A nanobody against a DUF1440 protein

The target is a DUF1440 domain-containing protein from Thermoleophilia, possibly just one domain of it. The site combines helices and loops, with both charged and nonpolar side chains.

Target sequence: MKALTNGALAGLIGTAAMTAAQAAEMRVTGRPPSTVPGQVASKLLGLKPGDDEALSRISLGMHWTHGMTQGAVRALVGRSGLRGAAAAAAHFALMWSSDVMLYKALGISPWPWHWSVEELAPDIGHKGLYAVVTSAAYDRLS

Starting nanobody: QVQLVESGGGLVQAEGSLRLSCLVSGDIYYGSELGWYRQAPGKQREFVARITAGAPPKYADSVRGRFTISKDNSKKTLYLQMGSLQPEDTAVYYCRLRGRVSYWGQGTQVTVSS

Folding the sequences together gives this model.
């Protein structure tokens, strides 16, 4: 299971990079932190957060859990023989499309062509950065 | 379907107080950014206040110290307590829920007479 462990570690590195970029972007734009991760986790686990602080803590936990999980997915993309930019692109496409389908299926958001630019652009940018950093870290670890 | 319904508007004398309510249907209420906007006749809609998880409430400079935004999660209701009202506060007040898309209420009229 070295590939999945290296994938999870790469995912942690990618999540750290994405989190820093999100913090910088939010400082510039004034956009509040997302609670989508907590909404996803709550729907999947059957939780009903009682206040906004509980939802924020669930979102934080899911944010990092999702990043580690997607790092393991990147390791599985590597089993197909993909590396470098091709692997990063394939991983982003798989991750972003699966997240969007999950949001729609859970009733959390509509399809992305209905999203505002203020929501769509950061989602693509931050997850794109995550995919690039995670793929680079994974290639170095394996 | 998400619906936002404002209430509590009306006619009030200058220096008076009024409390607006906004009832939100659906579980999208939790964790969403909720806010109040207003539009005076002949003017653009402007920000008044917002409240969201993980951040303190934010106010427009023109209402800071006079208005208080709050919410009651058990009732899925957003509030705006308006004090020291002036004729310049006269406007239609709109409730907003911001997610991947924005949802708006129909608005409630607030009229402050001198």
């Amino acid at each position: 299971m070295k590939a999945l462990t290296n994938g999870a570690l790469a995912g942690l590195i990618g999540t750290a990079a994405m989190t820093a970029a999100q913090a910088a972007e939010m400082r510039v734009t004034g956009r509040p932190p997302s609670t989508v991760p907590g909404q996803v986790a709550s729907k999947l686990l059957g939780l009903k957060p009682g206040d906004d602080e509980a939802l924020s803590r669930i979102s934080l936990g899911m944010h990092w859990t999702h990043g580690m999980t997607q790092g393991a997915v990147r390791a599985l993309v590597g089993r197909s023989g993909l590396r470098g930019a091709a692997a990063a692109a394939a991983h982003f496409a798989l991750m972003w499309s699966s997240d969007v389908m999950l949001y729609k299926a859970l009733g959390i958001s509509p399809w992305p062509w209905h999203w505002s630019v203020e929501e769509l652009a950061p989602d693509i940018g931050h997850k794109g950065l995550y995919a690039v950093v995670t793929s680079a870290a994974y290639d170095r670890l394996s | 379907q998400v619906q936002l319904v404002e209430s509590g508007g009306g006619l009030v004398q200058a220096e008076g107080s009024l409390r607006l309510s906004c009832l939100v249907s659906g579980d999208i209420y939790y964790g969403s950014e909720l806010g109040w906007y207003r539009q005076a006749p002949g003017k653009q809609r402007e920000f008044v206040a917002r409240i969201t998880a993980g951040a303190p409430p934010k106010y427009a400079d023109s209402v800071r110290g006079r208005f208080t935004i709050s919410k009651d999660n058990s009732k899925k209701t957003l509030y705006l307590q308006m004090g020291s009202l002036q004729p310049e506060d006269t406007a239609v007040y709109y409730c907003r829920l911001r997610g991947r898309v924005s949802y708006w209420g129909q608005g409630t009229q607030v009229t402050v007479s001198s």

Numbering runs sequentially along each chain rather than by an antibody scheme. Every structure here is computed, and every verdict on binding is drawn from those models, not from measurement. Each mutant is built on the current lead, initially the starting nanobody, and compared with it.

We begin with R to N at position 50, in the binder's CDR2, where arginine grazes target G30. Is the mutant predicted to bind less or more avidly? Prediction: about equally, so the lead stays. N50 has no steady contact, while binder D27 gains a salt bridge to target K43 and binder V101 packs on target P110, without clear benefit.

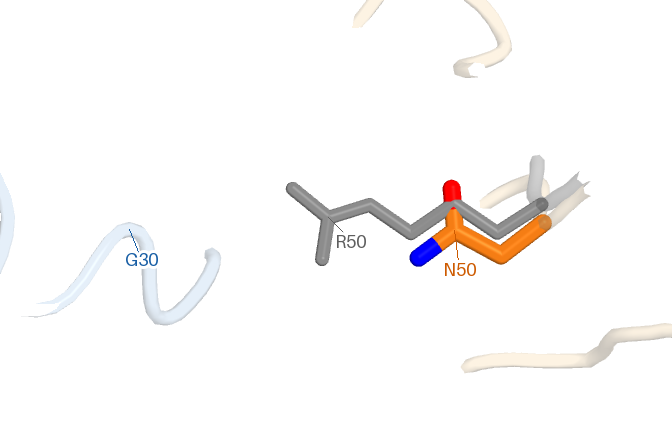
R to N at position 50 near target G30, with old side chains gray, new ones orange and target residues blue. Each close-up shows one of several predicted models, with close polar atoms joined by dashes; the description keeps to bonds found in a majority of the models.

Now take R to S at position 100 with V to L at position 101, in CDR3. R100 packs on target S109 and W115, makes a backbone hydrogen bond with S116, and forms salt bridges with E119 and D123; V101 rests on target H114. Does the pair strengthen modelled binding? Prediction: no, it weakens greatly. No reliable pose emerges, and this mutant alone cannot apportion the blame.

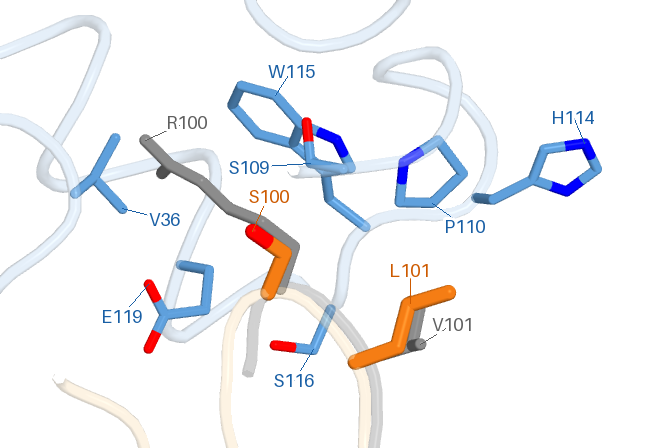
R to S at position 100 and V to L at position 101, laid onto the earlier pose near target S109, H114 and W115.

Consider R to S at position 50, again replacing the arginine beside target G30. Will the modelled target be held less tightly? Prediction: no, about as tightly. Serine, like asparagine, finds no steady partner, suggesting this position contributes little.

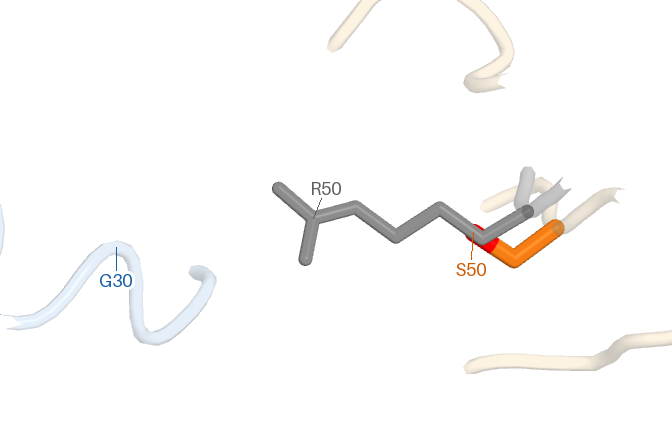
R to S at position 50, near target G30.

In CDR1, binder G31 hydrogen-bonds through its backbone to target T35. What is the computed outcome of G to A at position 31? Prediction: no meaningful shift. Alanine only brushes T35, so that bond seems dispensable here.

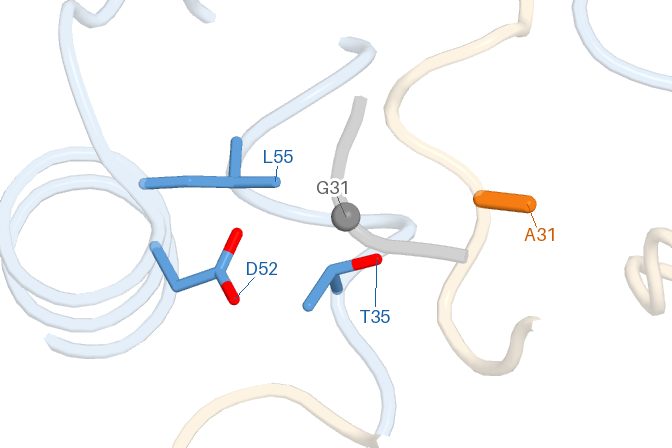
G to A at position 31, with target T35, D52 and L55.

Binder E33, also in CDR1, packs on target P32. With E to D at position 33, would you expect less or more avid binding? Prediction: much the same. The shorter acid still rests on P32, so the extra length appears unnecessary.

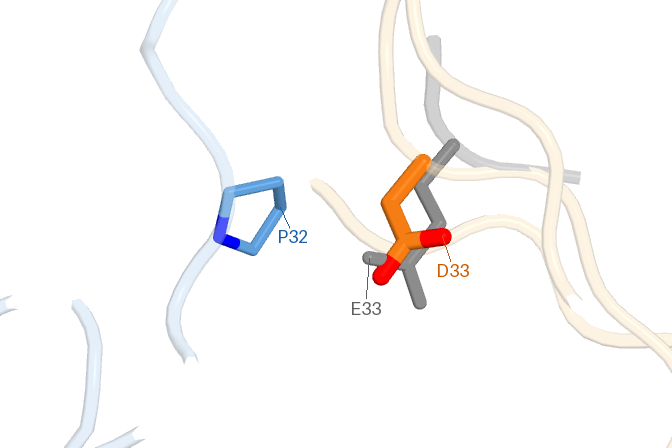
E to D at position 33, beside target P32.

Next come A to L at position 53 and R to W at position 100. The CDR2 alanine packs on target D52, and the arginine reaches target W115, E119 and D123. Do these mutations strengthen predicted binding? Prediction: no, it weakens. The model settles on no dependable pose. Either bulky replacement might fit poorly, but we cannot separate them.

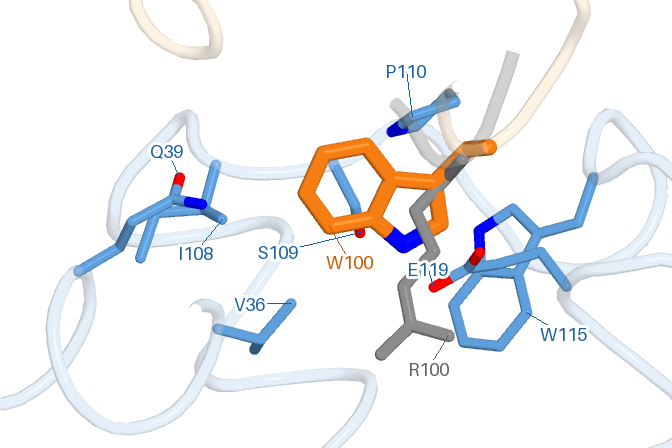
R to W at position 100, with target residues including V36, W115 and E119.

Take R to S at position 100 alone, replacing the arginine that lies on target S109 and W115 and pairs with the acids. Is a looser hold expected? Prediction: yes, far looser. Again no pose is trustworthy, so this mutation suffices to reproduce the earlier double mutant's collapse. Serine may be too short to span this surface.

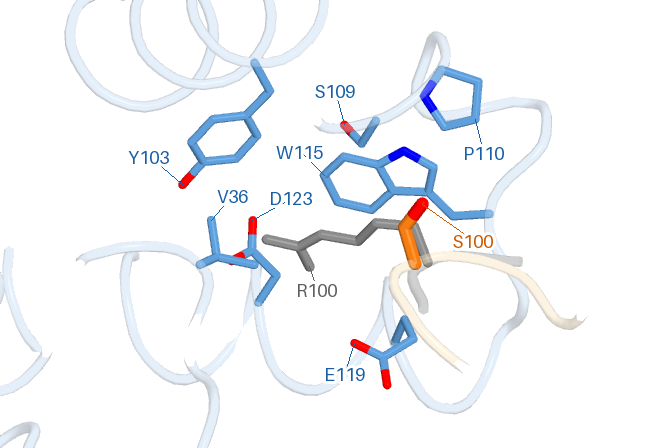
R to S at position 100, laid onto the earlier pose near target W115, E119 and D123.

In CDR3, binder R98 forms a salt bridge with target E119. What does the model make of R to Q at position 98? Prediction: no real change. Glutamine only skims target S116 and E119, suggesting that the bridge adds little.

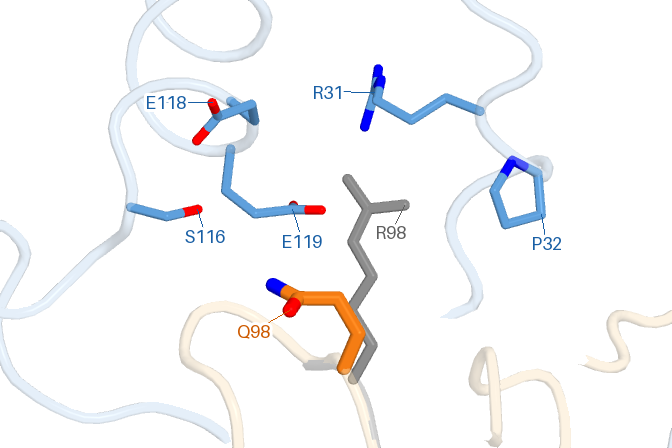
R to Q at position 98, near target S116, E118 and E119.

Binder T52, in CDR2, lies against target P32. Should T to L at position 52 make modelled binding less or more avid? Prediction: neither. Leucine packs on the same proline, which apparently accepts either neighbor.

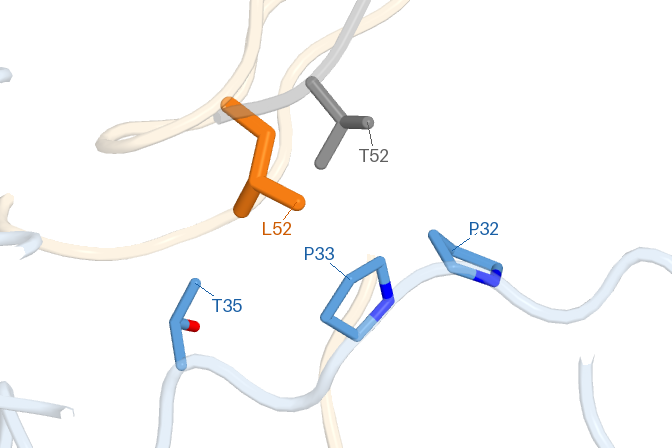
T to L at position 52, with target P32, P33 and T35.

Return to binder V101, resting on target H114. Does V to Q at position 101 strengthen computed binding? Prediction: no, it roughly matches the lead. Glutamine lightly touches target P110, H114 and S116, so in this pose valine's packing seems to matter little.

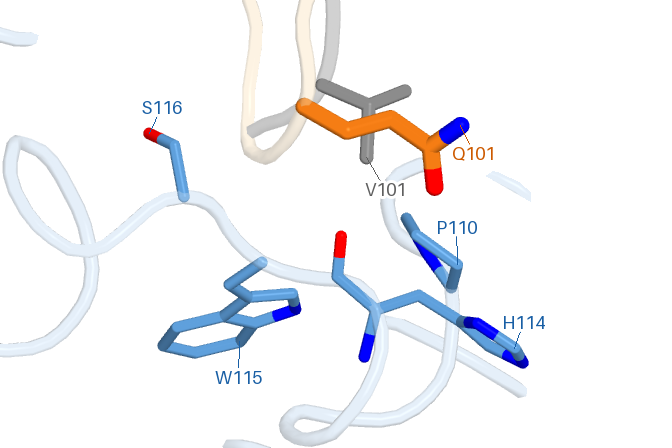
V to Q at position 101, near target P110, H114 and S116.

Now try R to Q at position 100, again replacing the arginine that bridges to target E119 and D123. Will the modelled grip loosen? Prediction: no, it tightens, and this mutant becomes the current lead. The pose shifts, and Q100 packs on target Y103, S109 and W115. Binder I28 now packs on target I108, binder S32 hydrogen-bonds to target Q39, and binder V101 meets target P110. The salt bridges from positions 98 and 100 disappear. Glutamine probably retains the reach that serine lacks while permitting a better seating.

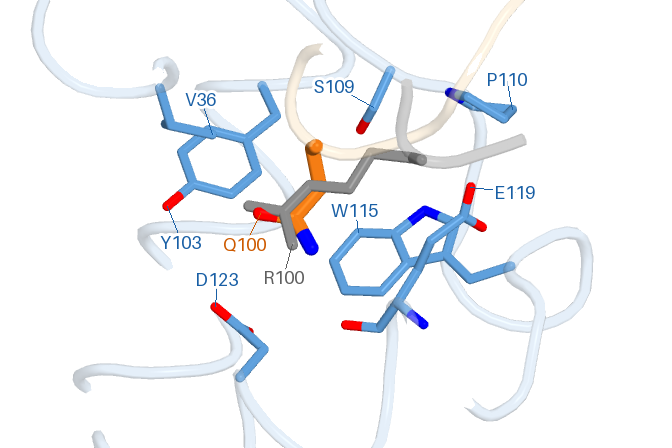
R to Q at position 100, with target residues including Y103, S109 and W115.

The binder's own Y103, in CDR3, only grazes target I108, S109 and P110. What is the predicted outcome of Y to L at position 103? Prediction: a large reduction, with no reliable pose. Such faint contacts do not explain it; perhaps the ring supports the loop's shape.

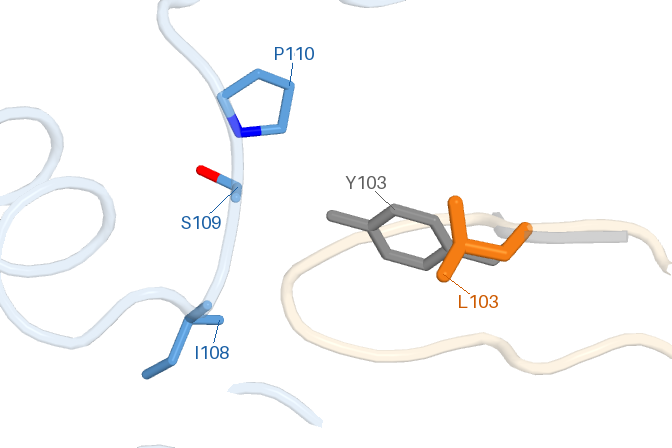
Y to L at position 103, laid onto the earlier pose near target I108, S109 and P110.

Binder V101 now packs on target S109, P110, W115 and E119. Is V to Y at position 101 expected to bind less or more avidly? Prediction: far less avidly, without a dependable pose. The shift seems to have put this position in a space too snug for an aromatic ring.

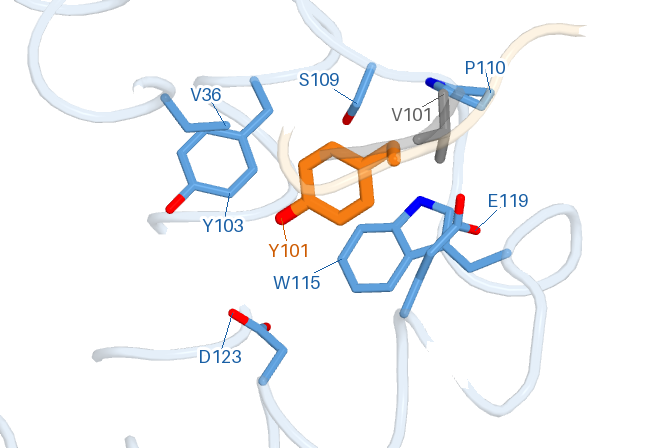
V to Y at position 101, with target residues including P110, W115 and E119.

In CDR1, binder D27 lightly touches target K43. Does D to Y at position 27 strengthen modelled binding? Prediction: no, it weakens greatly, and no convincing pose remains. The slight contact hardly accounts for this, though losing an acid near lysine may contribute.

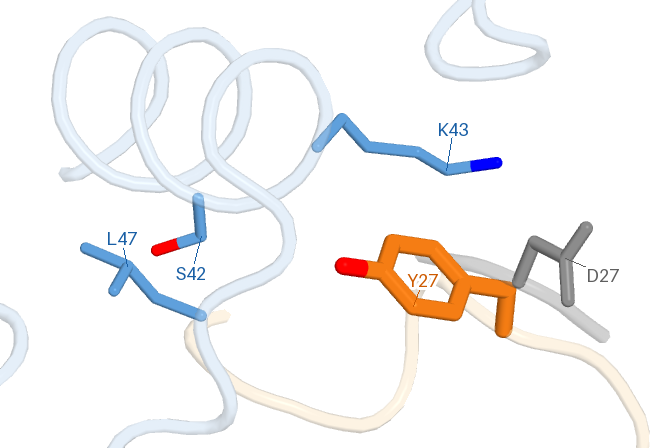
D to Y at position 27, near target S42, K43 and L47.

Binder A53 still packs on target D52. After A to T at position 53, is a looser hold predicted? Prediction: yes, looser. Threonine packs on D52 and hydrogen-bonds to it, as does the backbone of binder G31, but binder S32 loses its bond to target Q39. The contacts give no clear explanation, and extra hydrogen bonds evidently guarantee nothing.

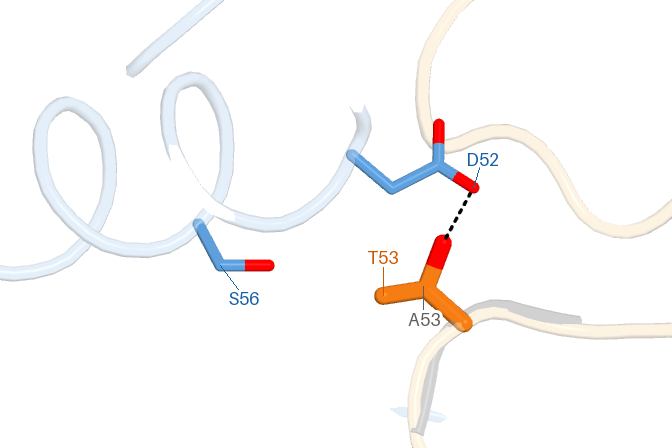
A to T at position 53, with the old binder laid onto the new pose near target D52 and S56.

In CDR3, binder G99 just brushes target V36 and Q39. What is the computed outcome of G to V at position 99? Prediction: an improvement, which we carry forward. Valine packs on both residues. Binder Y30 gains packing on target G50 and D51 and a hydrogen bond to the G50 backbone, although binder S32 lets go of target Q39. Valine likely fills space that glycine left empty, and may stiffen the loop.

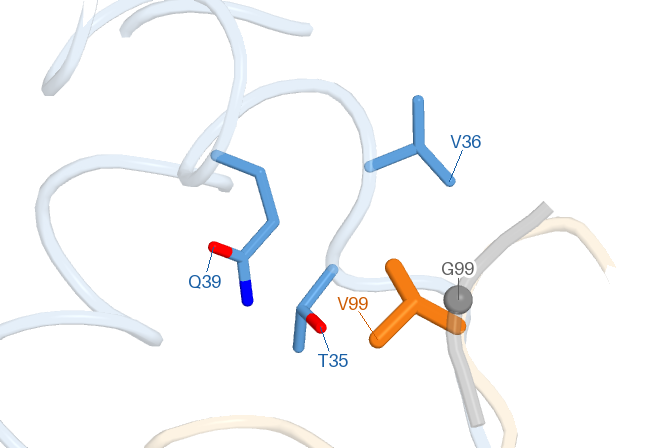
G to V at position 99, with target T35, V36 and Q39.

Now combine E to D at position 33 with S to N at position 102. E33 packs on target P32, and S102, in CDR3, hydrogen-bonds through its backbone to target E119. Would you expect less or more avid binding? Prediction: more avid, and both mutations enter the lead. D33 stays on P32, while N102 keeps the backbone bond and adds a side-chain bond to E119. That is a plausible cause, but D33 was tested alone only in the starting design, so neither mutation can claim the gain.

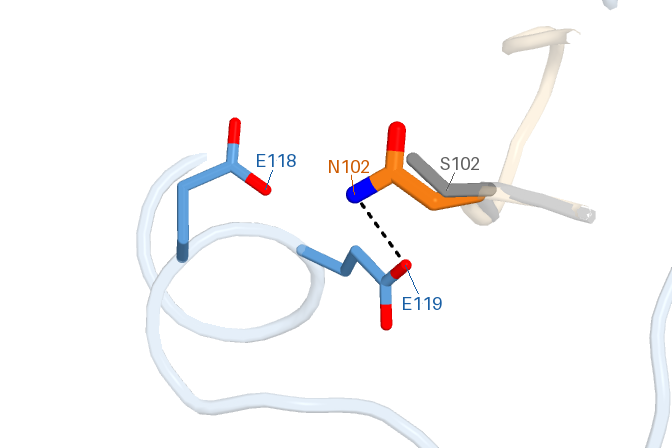
S to N at position 102, beside target E118 and E119.

Binder V101 remains against target S109, P110, W115 and E119. Does V to T at position 101 strengthen predicted binding? Prediction: no, it weakens. Threonine keeps all but S109. CDR1 also rearranges: binder D27 gains a backbone bond to target K43 and binder Y29 engages target P49 and D51, while binder Y30 loses its hold on target Q39 and G50. Since threonine resembles valine in shape, its hydroxyl probably suits this spot less than a methyl.

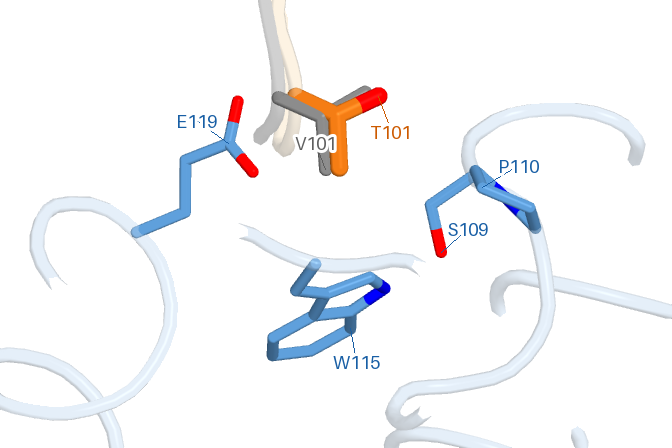
V to T at position 101, with target S109, P110, W115 and E119.

The best design therefore carries E to D at position 33, G to V at position 99, R to Q at position 100 and S to N at position 102. It is predicted to bind far better than the start, with moderate confidence in the interface.

Final nanobody: QVQLVESGGGLVQAEGSLRLSCLVSGDIYYGSDLGWYRQAPGKQREFVARITAGAPPKYADSVRGRFTISKDNSKKTLYLQMGSLQPEDTAVYYCRLRVQVNYWGQGTQVTVSS

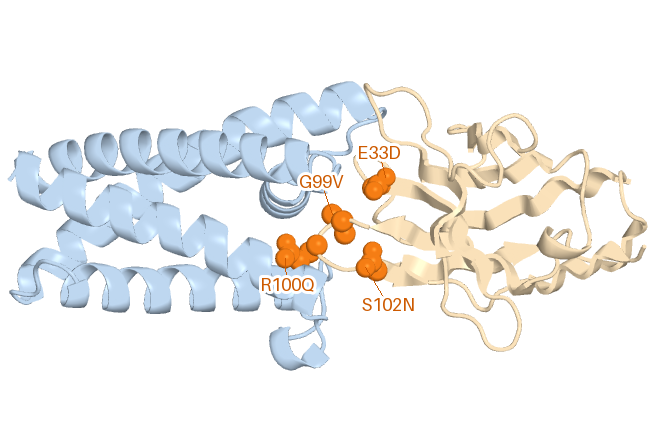
The final complex, with the target pale blue, the binder pale orange and the changed side chains as orange spheres.

So what does this target want? The predictions favor a closely packed CDR3: valine at 99 against target V36 and Q39, glutamine at 100 against target Y103, S109 and W115, and a compact, nonpolar valine at 101 against target P110 and W115. Asparagine at 102, bonded to target E119, is favored in the company of D33. Binder Y103, which finally bonds to the backbone of target I108, appears worth keeping.

Outside CDR3, the models favor retaining binder D27 opposite target K43 and a small alanine at 53 against target D52. Binder Y30 and framework K71 also engage D52, though neither was mutated. Positions 31, 33, 50, 52 and 98 tolerate the mutations tried in the starting pose. The predictions argue against serine at 100, threonine at 53, tyrosine at 27, leucine at 103 and, in the shifted pose, tyrosine or threonine at 101. Near the target's acids, they seem to reward fit more than additional positive charge.